The target was the DnaD domain protein from Gemella.

Target sequence: MQNVDFKGLFVEQDFLLNYSKYNLTKEEAFFLLQLNYISQQGTRQFNVKNFSAELSIPEEVFMNNIHKLYSKNIVSLSSNKYIVFNIGSQNKKYYTLKELCLLAEKIVNKLLTSKEMDIISSWIDKKFTKEEINEAFRISKNISYVNGILNNKPVEISKDLDEDDILNYDWLNK

Starting minibinder: MSEEEIKELVKEALDLLAKLYEYFKKYGLFEIYEKMYYSLIRIKNNLNSKNPKYRKRAEIFLKELIEDLKFFKLAVEDD

Computed backbone of the complex, before any changes:
Amino acid sequence: MQNVDFKGLFVEQDFLLNYSKYNLTKEEAFFLLQLNYISQQGTRQFNVKNFSAELSIPEEVFMNNIHKLYSKNIVSLSSNKYIVFNIGSQNKKYYTLKELCLLAEKIVNKLLTSKEMDIISSWIDKKFTKEEINEAFRISKNISYVNGILNNKPVEISKDLDEDDILNYDWLNK
Amino acid sequence: MSEEEIKELVKEALDLLAKLYEYFKKYGLFEIYEKMYYSLIRIKNNLNSKNPKYRKRAEIFLKELIEDLKFFKLAVEDD
């Protein structure tokens, strides 16, 4: 998003046409534009009272909208209280470790072993994208094998059970 | 993480929740406050689990909870 001056806001064509691809409702997208404008693209210090007054909405409504954008990783605050806008392909590009943990648990249908948790943590450190990780998981549900795919190395499919896998192995399936 | 580091993070999360209680109530976000509070309780229980998978998972969730709490503190405290 871009501002030219204090008299208006230029909206990028991609955002205007494709905001729903960023997991935004129409209302959230409009609030994001308003927020970008009044914050002067994040160069104006965040203030709940001042910003809500300029938008002519109650502080409660303003903070609820801020929470919605924050929860979707669209906005955050720097230590100096400047808004950081994380929109576009960058915002939908990476998992948080919690998101990735929950995804992987769902795919493997069990809690992750310590080795598996270390593996997915390394994917975050290496900045593998959501798309890359999702594509690799379409090929295999085995985290070690997926790790090999992401690092462009052939890896044998692991048959090993560690202690955690033994404790959680399908003892109930008869 | 060390046991002492975990205790400090849990204390930090509790202190942040206590500071933020009135702000979350003021802004109509009390349901979210309650979810964060009960999330911390579940995290604390899992940090004491005999299963290391639950303990490591809880450490991750604790760090993210604190980042969320720090965001709200920064957003609301200096009006």

Every structure and every effect on binding below came from a prediction model, so take them as plausible estimates rather than measurements.

## Round 1: p.Asp79Asn

Asp79, the binder's last residue, had no consistent contact with the target. Changing it to asparagine was predicted to improve binding, and the variant became the parent sequence. Asn79 lay against target Gln45 and Lys81, hydrogen bonding to both and to the backbone of Phe46. An amide can donate hydrogen bonds as well as accept them, which probably helped anchor the tail.

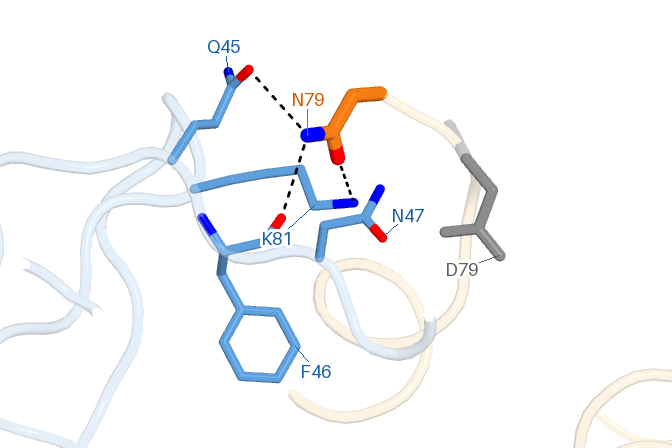
Binder p.Asp79Asn (old side chain gray, new orange) with target Gln45, Phe46, Asn47 and Lys81 (blue), the old binder overlaid on the new pose. Throughout, dashed lines are the polar contacts of just the one model drawn; the description keeps to bonds found in a majority of the models.

## Round 2: p.Phe71Leu + p.Ala75Met

On binder helix 3, Phe71 nestled among target Ile66, Tyr70, Ser76 and Leu77, while Ala75 touched target Phe46. The pair was computed to be strongly unfavorable and was dropped. Met75 additionally reached target Met63 and Ile66, but Leu71 lost Ile66 and Ser76, and binder Phe72 left target His67. Leucine may have underfilled the ring's space, though the two effects could not be separated.

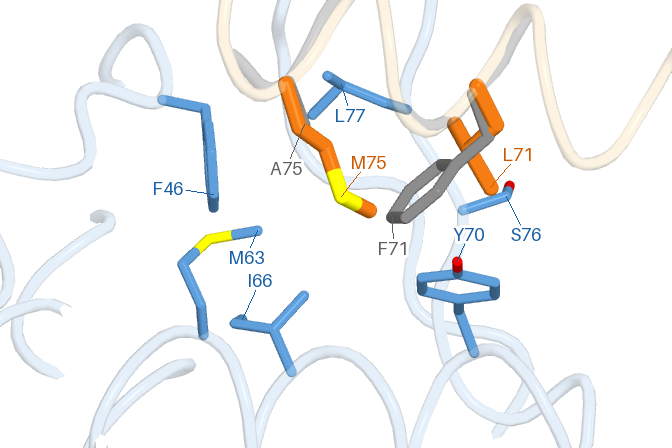
Binder p.Phe71Leu + p.Ala75Met with target Phe46, Met63, Ile66, Tyr70, Ser76 and Leu77.

## Round 3: p.Lys53Gly + p.Phe72Tyr

In helix 3, binder Lys53 rested on target Leu111, Leu112 and Thr113, close to the like-charged Lys110, and binder Phe72 touched target His67. Predicted affinity increased, and both changes were carried forward. Gly53 only grazed the target, while Tyr72 hydrogen bonded to His67 and leaned on target Tyr70. Binder Pro52 and Ile60 also picked up target Ser114 and Lys98, respectively. Less charge repulsion, the new hydrogen bond or both could explain the gain.

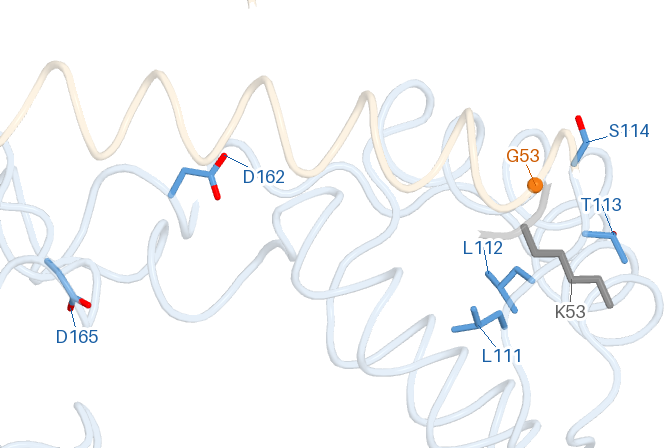
Binder p.Lys53Gly with target Leu111, Leu112, Thr113 and Ser114.

## Round 4: p.Ile32Val

Ile32 in binder helix 2 sat against target His67. Shortening it left predicted affinity about the same, so the parent sequence stayed. Val32 still reached the histidine, suggesting that the extra carbon contributed little.

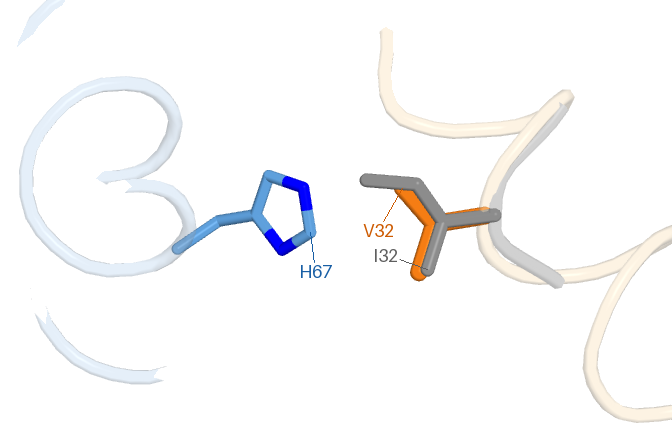
Binder p.Ile32Val with target His67.

## Round 5: p.Arg57Met + p.Asp78Gly

Binder Arg57, in helix 3, formed a salt bridge with target Glu105 and touched Cys101 and Leu111. Asp78 in the binder's tail just brushed target Lys81. The pair was computed to be roughly neutral and was not kept.

The pose shifted, however. Met57 now met target Glu132, Ala136, Ile139 and Ile149, and the binder gained contacts with target Ile157 and Trp171 while losing some with Leu111, Ser114 and Met117. New contacts may have offset the lost ones, so this was weak evidence that the original pose could do without the salt bridge.

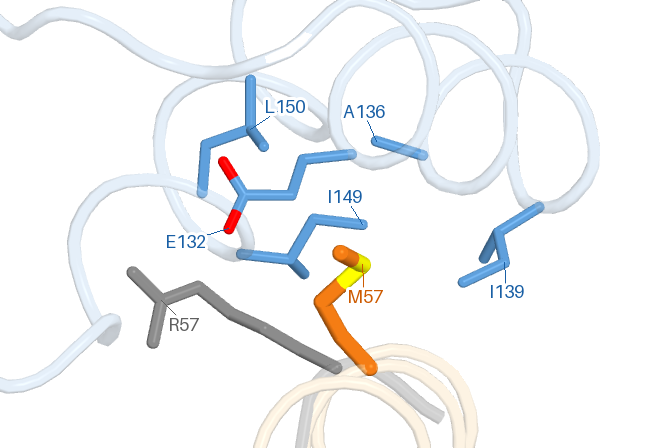
Binder p.Arg57Met with target Glu132, Ala136, Ile139, Ile149 and Leu150, the old binder overlaid on the new pose.

## Round 6: p.Glu77Gln

Glu77, in the binder's tail, made a backbone hydrogen bond to target Lys81. Removing its charge was predicted to make little difference, and the parent sequence stood. Gln77 kept the bond, as would be expected of a main-chain interaction.

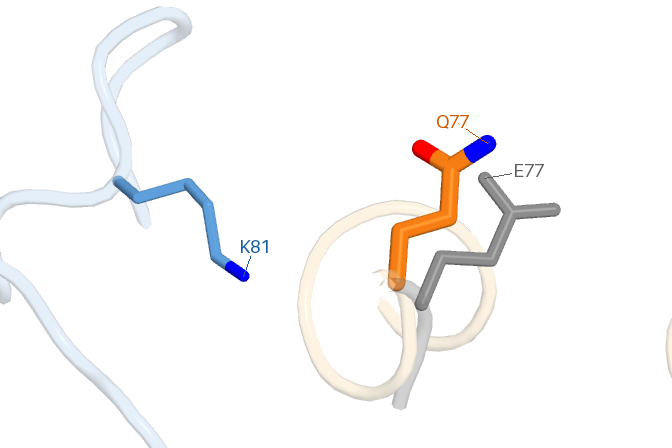
Binder p.Glu77Gln with target Lys81.

## Round 7: p.Ser39Glu + p.Glu64Ala

Ser39 in binder helix 2 had no stable partner on the target. Glu64 in helix 3 lay against target Lys98 and hydrogen bonded to its backbone. Together the changes were computed to be favorable, and both entered the parent sequence. Ala64 kept touching Lys98 without the hydrogen bond, and Glu39 came just within reach of that lysine. Perhaps a small residue fitted better there while the new glutamate preserved a nearby negative charge, but neither change was tested alone.

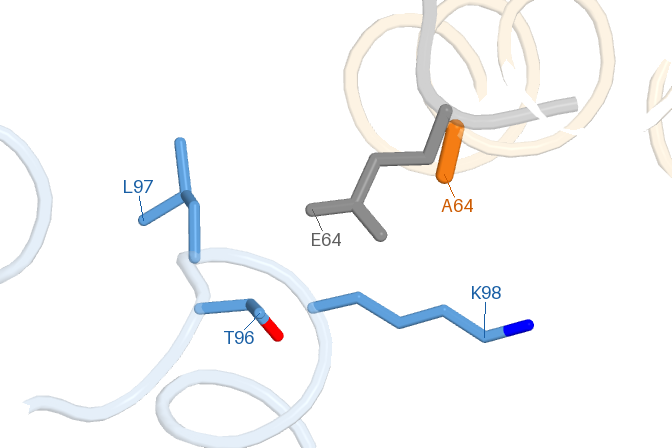
Binder p.Glu64Ala with target Thr96, Leu97 and Lys98.

## Round 8: p.Tyr23Phe + p.Arg42Glu

Neither Tyr23 in binder helix 1 nor Arg42 in helix 2 consistently touched the target. Predicted affinity hardly moved, and the changes were set aside. The new residues were equally unengaged, which likely explains why even a charge reversal was tolerated.

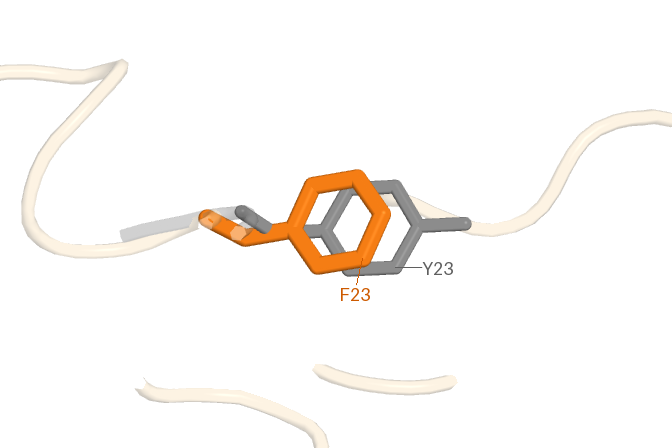
Binder p.Tyr23Phe, with no target residue near enough to draw.

## Round 9: p.Lys56Arg

From helix 3, binder Lys56 hydrogen bonded to target Ser114, lay along Met117 and formed a salt bridge with Asp118. Arginine was computed to be about equivalent and was not adopted. It kept Met117 but traded the other interactions for a hydrogen bond to target Ser121, apparently an even exchange.

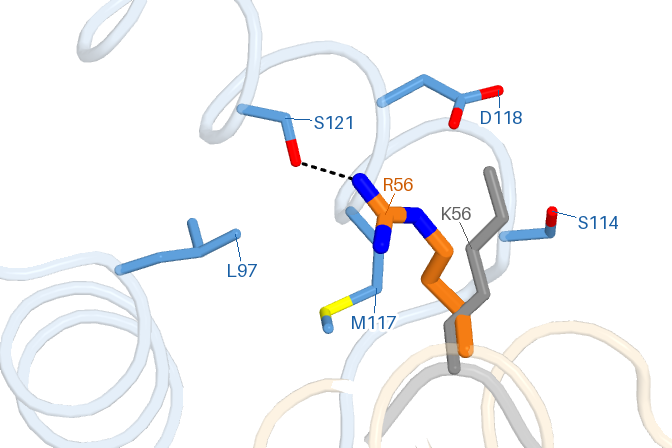
Binder p.Lys56Arg with target Leu97, Ser114, Met117, Asp118 and Ser121.

## Round 10: p.Ile32Thr + p.Gly53Ser

Binder Ile32 touched target His67, and binder Gly53 skimmed target Leu112, Thr113, Ser114 and Met117. Predicted binding was essentially unchanged, leaving the parent sequence in place. Thr32 hydrogen bonded to His67, and Ser53 to the backbone of Leu112 and Ser114, but binder Pro52 and Lys56 lost their hold on Ser114. Those losses, along with the cost of stripping water from polar groups, may have cancelled the gains.

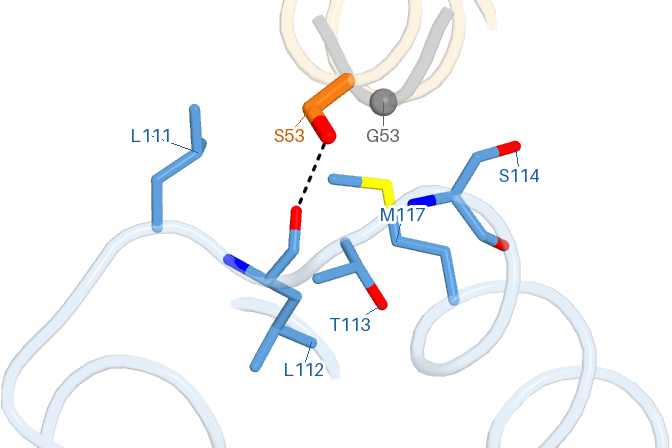
Binder p.Gly53Ser with target Leu111, Leu112, Thr113, Ser114 and Met117.

## Round 11: p.Ala75Gly

Binder Ala75 rested against target Phe46. Removing its methyl group was predicted to impair binding, so alanine stayed. Gly75 made only glancing contact with target Phe46, Val48, Leu77 and Lys81. It probably left a gap on a hydrophobic surface, and glycine also tends to destabilize helices.

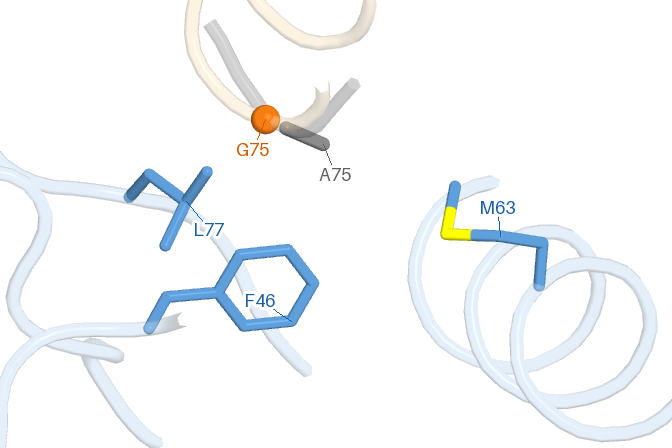
Binder p.Ala75Gly with target Phe46, Met63 and Leu77.

## Round 12: p.Glu39Asp + p.Phe71Leu

Binder Glu39 lightly touched target Lys98, while binder Phe71 occupied the target patch of Ile66, Tyr70, Ser76 and Leu77. Predicted affinity decreased sharply, and the pair was discarded. Asp39 made no lasting contact, and Leu71 again fell short of Ile66. Two large losses sharing this leucine pointed toward the missing ring, although each involved a second change.

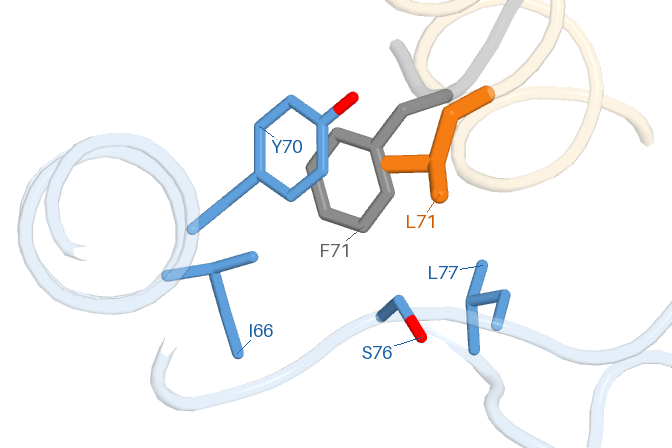
Binder p.Phe71Leu with target Ile66, Tyr70, Ser76 and Leu77.

## Round 13: p.Glu77Ala

Binder Glu77 still held target Lys81 through a backbone hydrogen bond. Trimming it to alanine was computed to be neutral, and the parent sequence was retained. The bond survived, as it had with glutamine, so the side chain seemed to matter little.

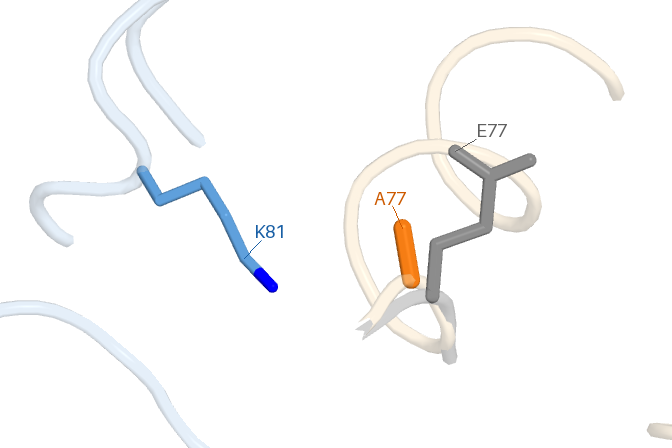
Binder p.Glu77Ala with target Lys81.

## Round 14: p.Phe71Tyr + p.Leu74Phe

Binder Phe71 contacted target Ile66, Tyr70, Ser76 and Leu77. One helical turn along, binder Leu74 touched target Leu77, Ser79 and Lys81, with a backbone hydrogen bond to the lysine. These changes were predicted to impair binding severely and were rejected. Phe74 preserved leucine's contacts, but Tyr71 lost Ile66 and Ser76, and binder Ala75 came away from target Phe46. The added hydroxyl, the bulk at position 74 or both may have kept the helix from seating closely.

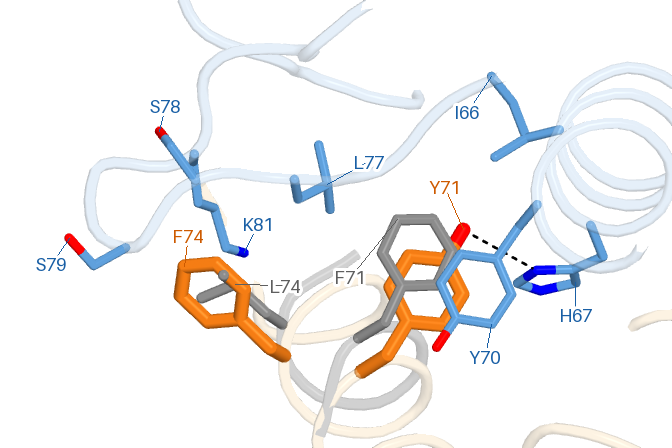
Binder p.Phe71Tyr + p.Leu74Phe with target Ile66, Tyr70, Leu77, Ser79 and Lys81.

## Round 15: p.Glu67Ser + p.Asp68Val

On binder helix 3, Glu67 grazed target Tyr70, while Asp68 lay against it and formed a hydrogen bond. The combination was computed to be unfavorable and went no further. Ser67 remained marginal, and Val68 touched the tyrosine but could not hydrogen bond through its side chain. That missing bond was a plausible cause, though the pair also removed two negative charges.

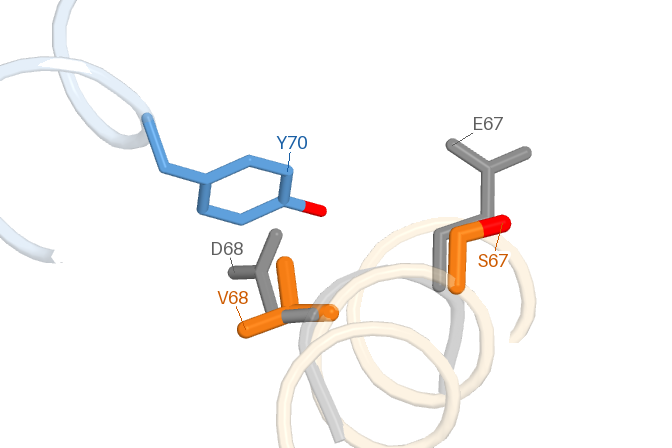
Binder p.Glu67Ser + p.Asp68Val with target Tyr70.

## Round 16: p.Tyr54Lys + p.Ala75Val

Toward opposite ends of binder helix 3, Tyr54 touched target Leu111 and Ala75 touched target Phe46. Predicted affinity held about level, and neither change was kept. Lys54 still reached Leu111, while Val75 added target Met63 and Leu77 to the Phe46 contact. There seemed to be room for a slightly larger hydrophobic residue, without a net benefit in this pairing.

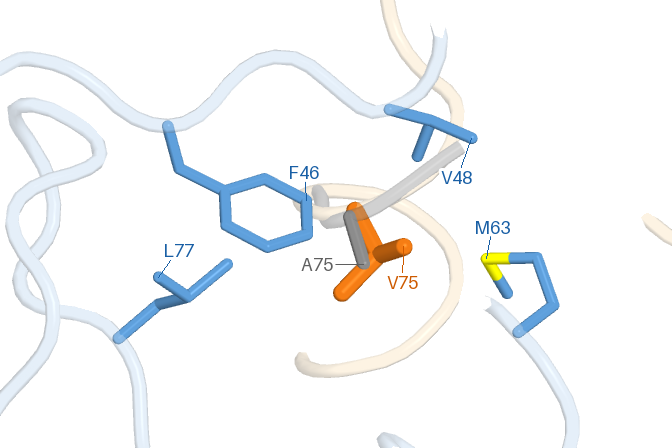
Binder p.Ala75Val with target Phe46, Val48, Met63 and Leu77.

## Round 17: p.Glu39Arg + p.Phe71Glu

Binder Glu39 sat at the edge of target Lys98, and binder Phe71 covered target Ile66, Tyr70, Ser76 and Leu77. The pair was computed to be highly unfavorable, so the parent sequence remained. The binder could no longer be placed reliably, leaving no new contacts to interpret. A carboxylate would presumably be costly on that largely nonpolar patch, and Arg39 might also have repelled Lys98.

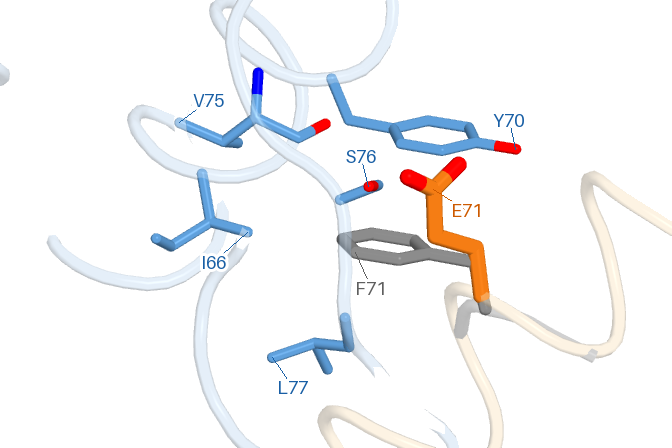
Binder p.Phe71Glu with target Ile66, Tyr70, Val75, Ser76 and Leu77, the variant overlaid on the earlier pose.

## The resulting design

The best design came from round 7 and carried p.Ser39Glu + p.Lys53Gly + p.Glu64Ala + p.Phe72Tyr + p.Asp79Asn. It was predicted to bind far better than the starting design, with a confidently modelled interface.

Final sequence: MSEEEIKELVKEALDLLAKLYEYFKKYGLFEIYEKMYYELIRIKNNLNSKNPGYRKRAEIFLKALIEDLKFYKLAVEDN

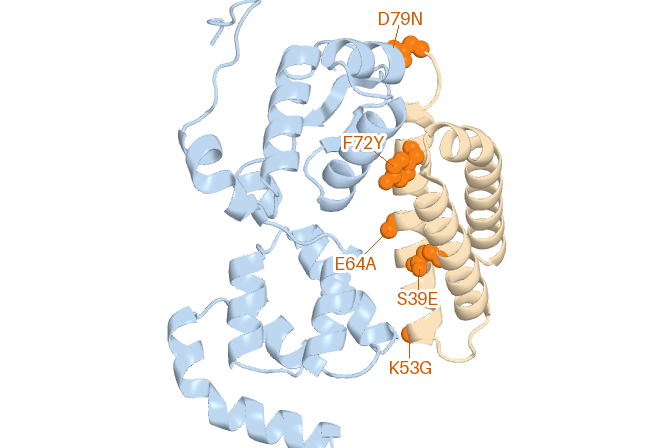
The whole final complex, with the target pale blue, the binder pale orange and side chains that differ from the start as orange spheres.

For this target, the predictions favored an interface carried mainly by binder helix 3. The strongest signal was for phenylalanine at position 71, facing target Ile66, Tyr70, Ser76 and Leu77. Nearby, they favored a small hydrophobic residue at 75 against target Phe46, and hydrogen bonding side chains at 68, 72 and 79: aspartate for target Tyr70, tyrosine for His67, and asparagine for Gln45, Phe46 and Lys81. Of these positions, only 75 and 79 were tested alone.

Further up the helix, the favored design had small, uncharged residues at 53 and 64, with binder Lys56 and Arg57 pairing with target Asp118 and Glu105. Binder Tyr27, Leu29, Ile60 and Phe61 supplied further packing but were never varied, while positions 32 and 77 tolerated the substitutions tried.

The predictions argued against glycine at 75, and against the combinations that replaced Phe71 with leucine, tyrosine or glutamate or removed the hydrogen bond from Asp68.